Sequence variants of a two-helix minibinder against a bacterial CBS domain-containing protein

The target is a CBS domain-containing protein from Bacteria, and the sequence used here may be one domain of it. CBS domains are small modules that often bind adenosine nucleotides.

Target sequence: MKVVELMNKNVVTCHPSEKLNIILNKLELFKIAGMPVVDKGKLVGIISQSDILKGLKSGAIGDISVADVMTADVITVSPTESAVLVAKIMIEKHVNRIPIMDNEKLVGIVTRGDIIKAVAECG

The binder is a 68-residue minibinder whose contacts come from two helices.

Starting binder sequence: SATERYFHAEILRLFIRHERERARMRARMAGASLEEQDAAERRLDREQYADSQPLLRREREALRRERQ

Folding the sequences together gives this model.
């Protein structure tokens, strides 16, 4: 089973200049715990609820930007990669979501929940 | 190979068990603060990472032997 078969193609993203209060609201609205950060059409990072909570300790939530707290070295895979390898990466690298990149273009995202749903149909 | 298929199945079983553990943890923490919920997530991450290492080590070793 390939990642392209199970990935979410409608990726919620944010910009590095956005303020953390906006991102916190976005996470709650879409019921997600993290999202890719995109600038000028390029994937430049990933931000999680943990990143936001750390940022709150450094100042007022409205003054701190995504760029100040995001993780810049993002682990990604291609849409042709197997779901098993993605599960292994999630375990080994301690990540809950992986952006899917095709020729430097963000084309989807896969979460641990997406993998579980795909595997459950197989029994 | 049969070795690869075996470890792929074991990795998926581990992944499923870990996700069930996380679902139970989230249910217990539903009324807690965001900070308490995040701390619980981080603790479970550490526990599950450690729990996975023996299987992943056995996989690496088995695949190495298969190629000799």
């Amino acid at each position: 089973m390939k990642v392209v078969e199970l990935m979410n193609k409608n990726v919620v993203t944010c910009h590095p200049s956005e303020k953390l209060n906006i991102i916190l609201n976005k996470l709650e609205l879409f019921k997600i715990a993290g999202m890719p950060v995109v600038d000028k059409g390029k994937l430049v990072g990933i931000i999680s609820q943990s990143d936001i909570l750390k940022g709150l300790k450094s100042g007022a939530i409205g003054d701190i930007s995504v760029a100040d707290v995001m993780t810049a070295d993002v682990i990604t895979v291609s849409p042709t990669e197997s779901a098993v390898l993605v599960a292994k990466i999630m375990i080994e690298k301690h990540v809950n979501r992986i952006p899917i990149m095709d020729n430097e273009k963000l084309v989807g995202i896969v979460t641990r929940g997406d993998i579980i749903k795909a595997v459950a149909e197989c029994g | 190979s049969a070795t690869e298929r075996y470890f792929h199945a074991e990795i998926l079983r581990l992944f499923i068990r870990h996700e069930r553990e996380r679902a139970r943890m989230r249910a217990r923490m539903a009324g807690a603060s965001l900070e308490e919920q995040d701390a619980a997530e981080r603790r479970l991450d550490r526990e599950q990472y450690a729990d996975s290492q023996p299987l992943l080590r056995r996989e690496r070793e088995a695949l190495r032997r298969e190629r000799q």

The site on the target combines a greasy patch with a charged rim. Target residues Val84, Ala87, Met90, Ile91, Ile115 and Ile116 supply the nonpolar surface, which faces binder helix 1 through Leu12, Phe15 and Ile16. Target residues Lys88, Glu92 and Arg112 bring charge, and His94 sits in a loop. Binder helix 2 covers Ser50, Lys88, Glu92 and His94. Every structure and every binding effect described below is a computed prediction; none has been measured. Each variant is compared with the parent, meaning the best design so far, and a swap is carried forward only when it yields a new parent.

1. The first variant combines two swaps, Ile16 to Leu and Asp38 to Phe. In the parent, Ile16 on helix 1 packs against target Ile116, while Asp38 on helix 2 hydrogen-bonds to Ser50 and touches Leu53. Ile16 to Leu with Asp38 to Phe vs. the parent: predicted equivalent, so the parent stays. Leu16 now meets Val119, and Phe38 lies on Ser50 and Lys54. New nonpolar contact may offset the lost hydrogen bond, but the paired swaps cannot be judged separately.

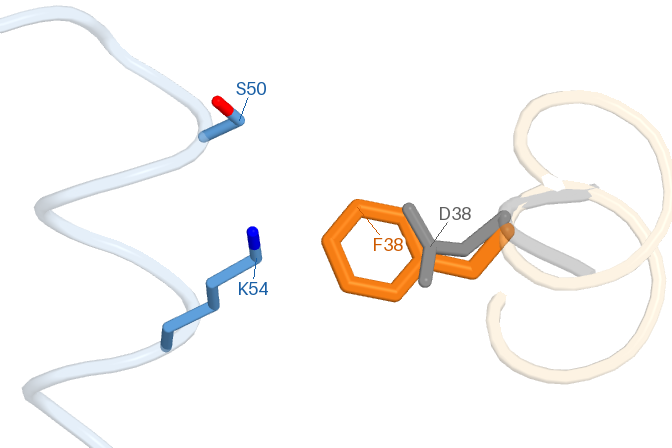
Asp38 to Phe beside target residues Ser50 and Lys54, with the old side chain in gray, the new one in orange and the target in blue. In every panel, a dashed line is a polar contact in that particular model; the text follows the consensus of the predictions, so the two can differ.

2. The next swap is Glu19 to Leu, on helix 1. Glu19 rests against target Ile116, with Arg112 nearby. In the Glu19 to Leu variant, the predicted bond with the target is far weaker than in the parent, which is kept. The model finds no placement it trusts, so there are no new contacts to read. Leucine cannot offer Arg112 a negative charge, which may contribute.

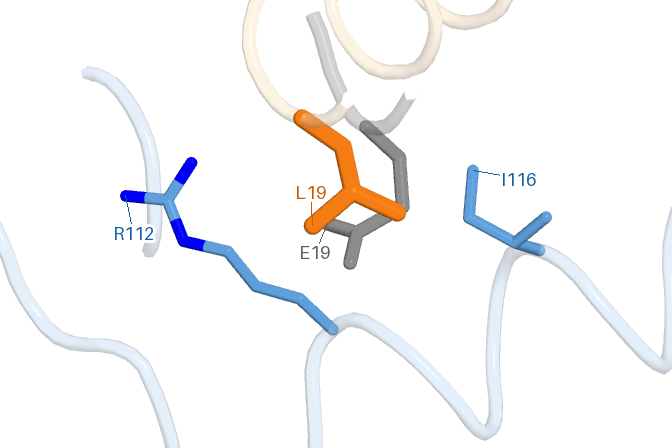
Glu19 to Leu, shown with target residues Arg112 and Ile116.

3. Here Arg46 to Pro is tried in the middle of helix 2. Arg46 makes only marginal contact with target His94. Binding to the target under Arg46 to Pro is predicted to be severely impaired, and the parent is unchanged. No reliable pose emerges. Proline disrupts helices, so the likely damage is to the binder's own fold rather than to the slight contact with His94.

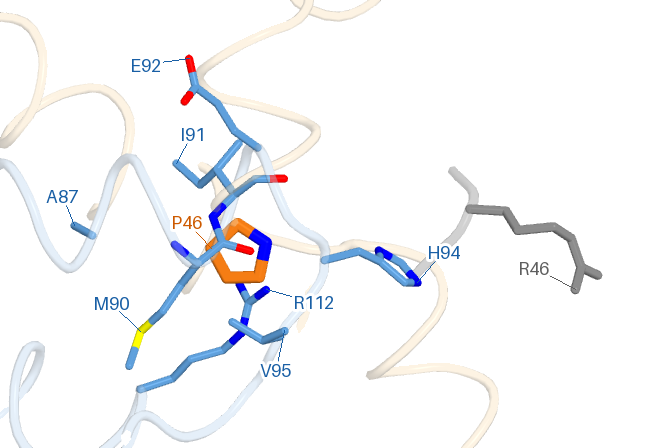
Arg46 to Pro, with target residues Ala87, Met90, Ile91, Glu92, His94, Val95 and Arg112.

4. The swap is Leu12 to Phe, on helix 1, where Leu12 packs only on target Val84. Comment attached to Leu12 to Phe: it seems to help binding, by prediction, and the variant becomes the new parent. Phe12 reaches Ala83, Val84, Ala87, Ile115 and Val119. The larger aromatic ring probably fills more of this nonpolar surface. Nearby, Ile11 gains Val84, while Asp38 gives up its contacts with Ser50 and Leu53.

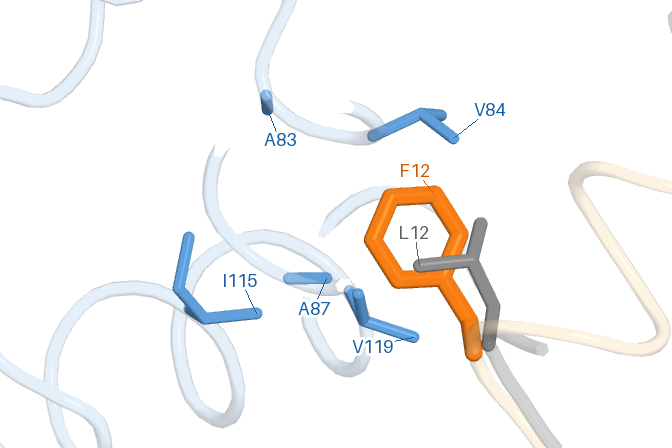
Leu12 to Phe among target residues Ala83, Val84, Ala87, Ile115 and Val119.

5. With Phe12 in place, Glu59 to Arg is tested near the end of helix 2. Glu59 forms a salt bridge with target Lys88. Glu59 to Arg vs. the parent: predicted far weaker, and not adopted. Arg59 does find a salt bridge with Glu92, but it also sits close to Lys88, a like charge. That repulsion probably costs binding, and Phe12 loses its contact with Ala83 as well.

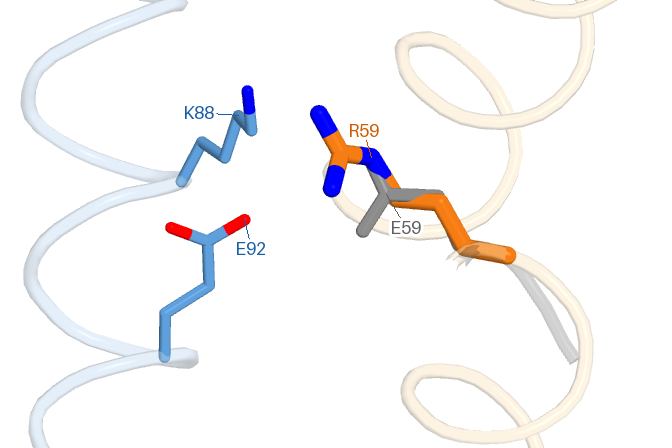
Glu59 to Arg, shown with target residues Lys88 and Glu92.

6. Position 19 returns with Glu19 to Arg. In the current parent, Glu19 packs on target Arg112 and Ile116 and forms a salt bridge with Arg112. In the Glu19 to Arg variant, the predicted bond with the target is weaker than in the parent, which remains in place. Arg19 keeps only the Ile116 contact. The swap replaces an attractive charge with one that matches Arg112, a plausible reason for the loss.

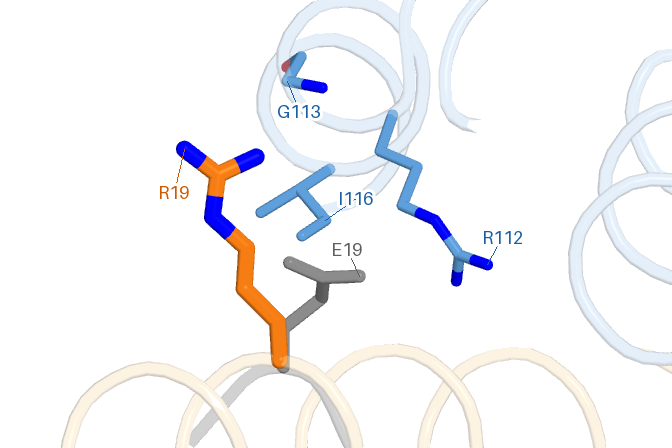
Glu19 to Arg, with target residues Arg112, Gly113 and Ile116.

7. Phe15 to Leu alters the centre of helix 1's greasy face. Phe15 packs on target Ala87, Met90, Ile91, Arg112, Ile115 and Ile116. Binding to the target under Phe15 to Leu is predicted to be preserved, so the parent is retained. Leu15 still covers Ile91, Arg112, Ile115 and Ile116, though not Ala87 or Met90, and neighbouring Leu14 picks up Ile91. The remaining nonpolar contact appears sufficient.

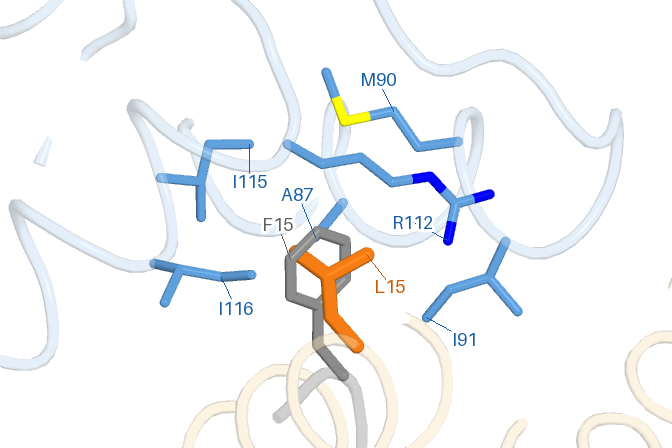
Phe15 to Leu among target residues Ala87, Met90, Ile91, Arg112, Ile115 and Ile116.

8. This variant joins Thr3 to Val with Asp45 to Ala. Thr3 has no steady contact with the target; Asp45, on helix 2, packs on target His94 and hydrogen-bonds to it through its own backbone. Comment attached to Thr3 to Val with Asp45 to Ala: the pair seems to help binding, by prediction, and both swaps enter the new parent. Val3 still touches nothing steadily, and Ala45 keeps both links to His94. Binder Arg22 newly hydrogen-bonds to Asn96 and packs on Arg112. Which swap deserves the credit is unresolved.

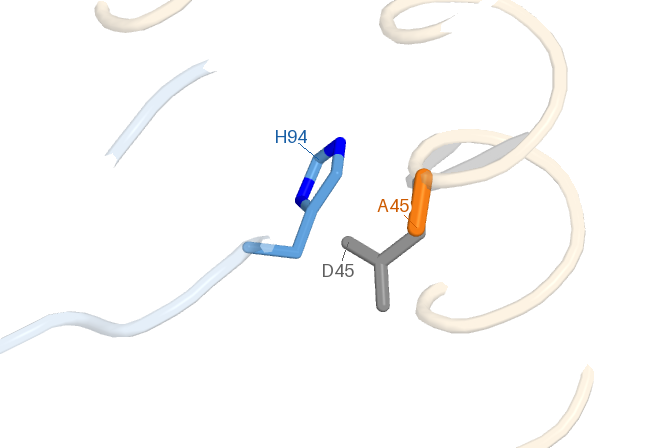
Asp45 to Ala, shown with target residue His94.

9. Phe12 to Leu reverses the earlier swap in the new background. Phe12 lies across target Ala83, Val84, Ala87, Ile115 and Val119. Phe12 to Leu vs. the parent: predicted weaker, so Phe12 stays. Leu12 holds only Val84. Asp38 regains Ser50 and Leu53, while Arg22 loses its hydrogen bond to Asn96. The smaller side chain probably leaves nonpolar surface uncovered, and the recovered polar contact does not make up for it.

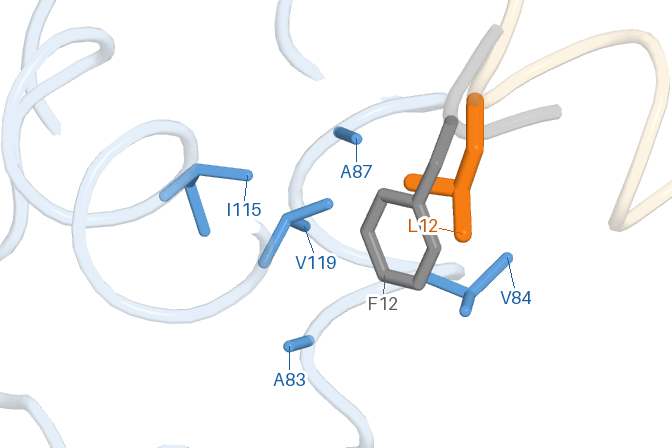
Phe12 to Leu, with target residues Ala83, Val84, Ala87, Ile115 and Val119.

10. Arg22 to Trp changes the far end of the helix 1 contact. Arg22 hydrogen-bonds to target Asn96 and packs on Arg112, despite sharing its charge. In the Arg22 to Trp variant, the predicted bond with the target is about as strong as in the parent, which is not replaced. Trp22 packs on His94 instead, and Glu19 loses its salt bridge with Arg112. Aromatic contact with His94 may compensate for the lost polar links.

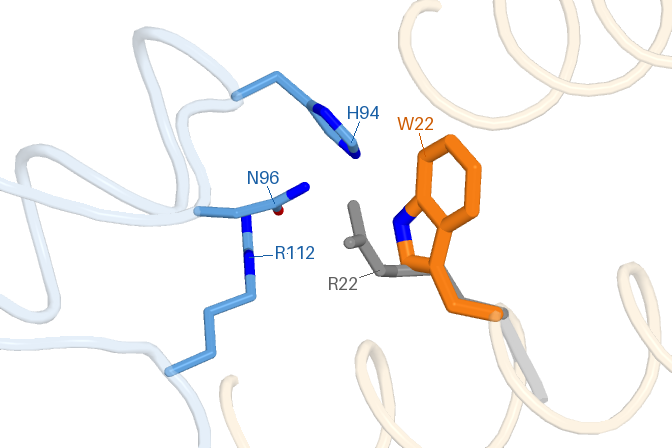
Arg22 to Trp, shown with target residues His94, Asn96 and Arg112.

11. The swap is Leu56 to Glu, on helix 2, where Leu56 packs on target Lys88 and Glu92. Binding to the target under Leu56 to Glu is predicted to be severely impaired, and the parent stands. Glu56 ends up near Glu92, a like charge, and binder Gln53 loses its hydrogen bond to that same residue. Repulsion between the two acids is the probable cause.

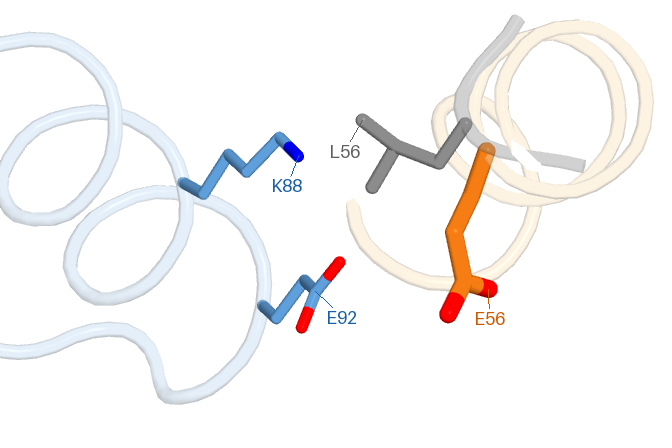
Leu56 to Glu beside target residues Lys88 and Glu92.

12. Two swaps come together: Arg22 to Tyr and Glu59 to Arg. Arg22 contacts target Asn96 and Arg112, and Glu59 has its salt bridge with Lys88. Comment attached to Arg22 to Tyr with Glu59 to Arg: the pair seems to hurt binding badly, by prediction, and neither is adopted. No trustworthy pose results. Glu59 to Arg was also far weaker by itself in an earlier background, so charge reversal near Lys88 may explain much of this; the share of Tyr22 is unknown.

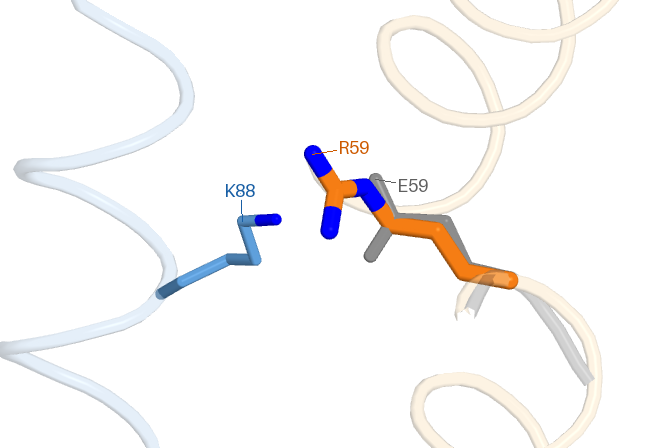
Glu59 to Arg, with target residue Lys88.

13. Gln48 to Asn is a small change on helix 2. Gln48 packs on target His94. Gln48 to Asn vs. the parent: predicted far weaker, so Gln48 is kept. The model gives no dependable pose. Asparagine carries the same amide on a shorter side chain, so reach toward His94 may matter, but the known contact does not account for so large a drop.

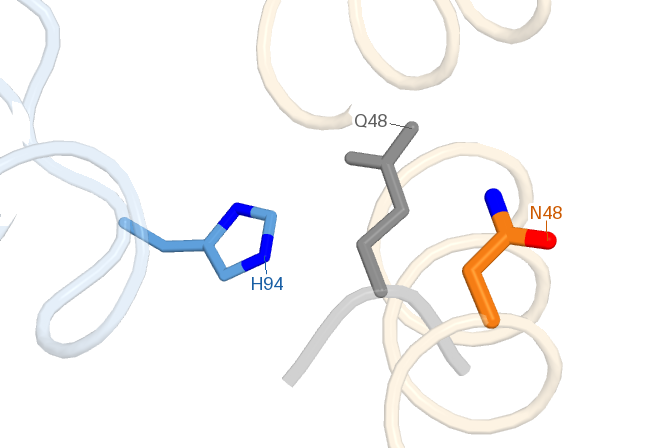
Gln48 to Asn, shown with target residue His94.

14. Ala45 to Tyr revisits position 45. Ala45 packs on target His94 and hydrogen-bonds to it through the binder backbone. In the Ala45 to Tyr variant, the predicted bond with the target is about as strong as in the parent, and Ala45 remains. Tyr45 keeps those links and adds a side-chain hydrogen bond to the backbone of His94. Elsewhere, Phe12 loses Ala83, which may cancel the gain.

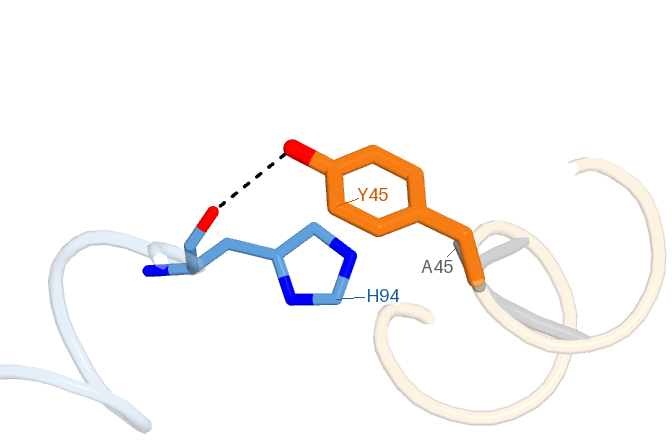
Ala45 to Tyr, with target residue His94.

15. Tyr49 to Lys places a positive charge on helix 2, where Tyr49 packs on target Glu92. Binding to the target under Tyr49 to Lys is predicted to be severely impaired, and the parent holds. The binder settles in a different pose, with Lys49 against Cys122. An opposite charge near Glu92 might have been expected to suit, so the loss of the aromatic ring's packing is the likelier problem.

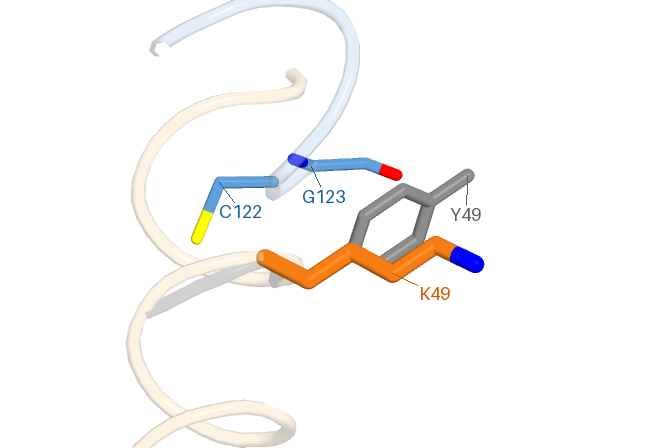
Tyr49 to Lys, shown with target residues Cys122 and Gly123.

16. Glu35 to Val is made at the start of helix 2, where Glu35 forms a salt bridge with target Lys57. Comment attached to Glu35 to Val: it seems to hurt binding, by prediction, and it is not carried forward. Val35 has no steady contact with the target. Valine cannot pair with a lysine, which probably explains part of the loss; the Glu19 to Arg112 and Gln53 to Glu92 links also disappear.

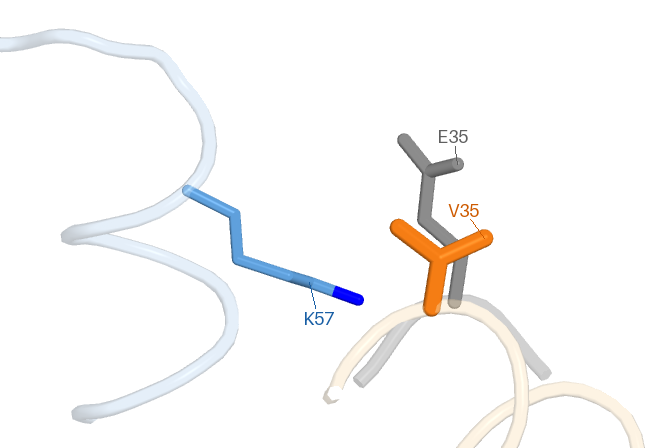
Glu35 to Val, with target residue Lys57.

17. Leu56 to Phe enlarges the side chain that packs on target Lys88 and Glu92. Leu56 to Phe vs. the parent: predicted stronger, and Phe56 joins the new parent. Phe56 touches the same two residues, so the contact pattern alone does not explain the gain. A broader aromatic face over the nonpolar part of the Lys88 side chain is one possible reason.

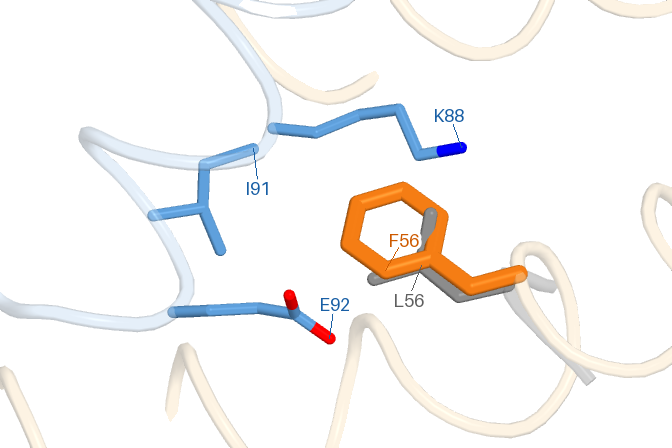
Leu56 to Phe, shown with target residues Lys88, Ile91 and Glu92.

18. Phe56 to His keeps a ring at this position but makes it more polar. Phe56 packs on target Lys88 and Glu92. In the Phe56 to His variant, the predicted bond with the target is far weaker than in the parent, which stays. His56 hydrogen-bonds to Glu92 but no longer packs on Lys88, and Gln53 loses its own bond to Glu92. The new polar contact seems a poor exchange for nonpolar bulk.

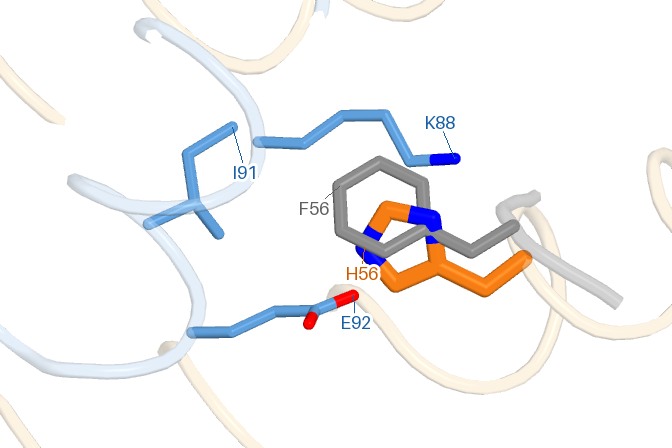
Phe56 to His beside target residues Lys88, Ile91 and Glu92.

19. Phe12 to Leu is tried again, now alongside Phe56. Phe12 still covers target Ala83, Val84, Ala87, Ile115 and Val119. Binding to the target under Phe12 to Leu is predicted to be impaired, and Phe12 remains. Leu12 keeps Val84 and Val119 only. Asp38 trades its salt bridge with Lys54 for contacts with Ser50 and Leu53. As before, the smaller side chain probably covers too little of the patch.

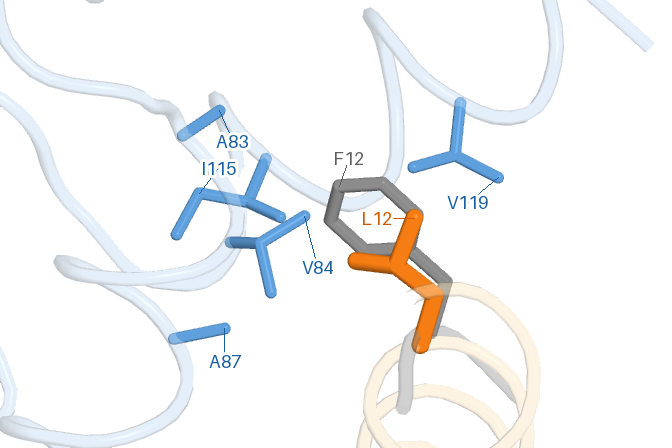
Phe12 to Leu, with target residues Ala83, Val84, Ala87, Ile115 and Val119.

The best design overall is therefore the parent from variant 17, carrying Thr3 to Val, Leu12 to Phe, Asp45 to Ala and Leu56 to Phe. It is predicted to bind far more strongly than the starting design, in a confident pose.

Final binder sequence: SAVERYFHAEIFRLFIRHERERARMRARMAGASLEEQDAAERRLAREQYADSQPLFRREREALRRERQ

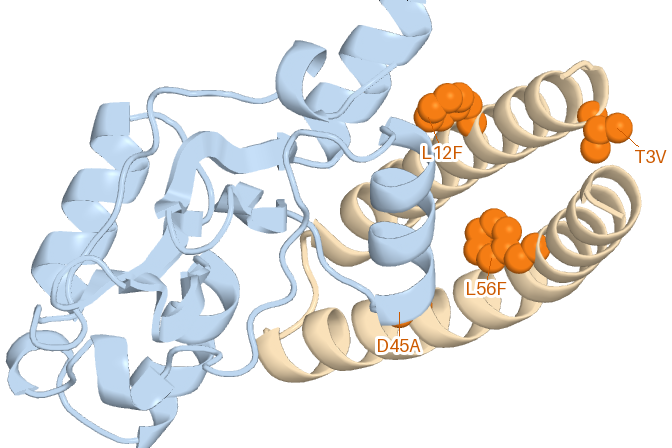
The whole final complex, with the target in pale blue, the binder in pale orange and the side chains that differ from the start as orange spheres.

What this target wants from a binder, as far as the predictions show, is nonpolar bulk on its greasy patch and matched charge around the rim. Position 12 favors phenylalanine over leucine in every background tried, against Ala83, Val84, Ala87, Ile115 and Val119. Position 15 needs a nonpolar side chain, but leucine serves about as well as phenylalanine. Position 56 favors phenylalanine, then leucine; histidine and glutamate are much poorer beside Lys88 and Glu92.

The predictions favor keeping glutamate at 19 for Arg112, at 35 for Lys57 and at 59 for Lys88. Arginine at 19 or 59 is disfavored, as is leucine at 19. Tyr49 and Gln48 also look worth keeping, although the reason at 48 is unclear. Position 45 accepts alanine or tyrosine near His94, while the benefit of replacing its aspartate remains tied to the swap at position 3. Position 22 tolerates arginine or tryptophan; tyrosine was never isolated there. Leucine at 16 and phenylalanine at 38 are tolerated as a pair. Above all, the predictions advise against proline within helix 2, an acid at 56 facing Glu92, and a basic residue at 59 facing Lys88.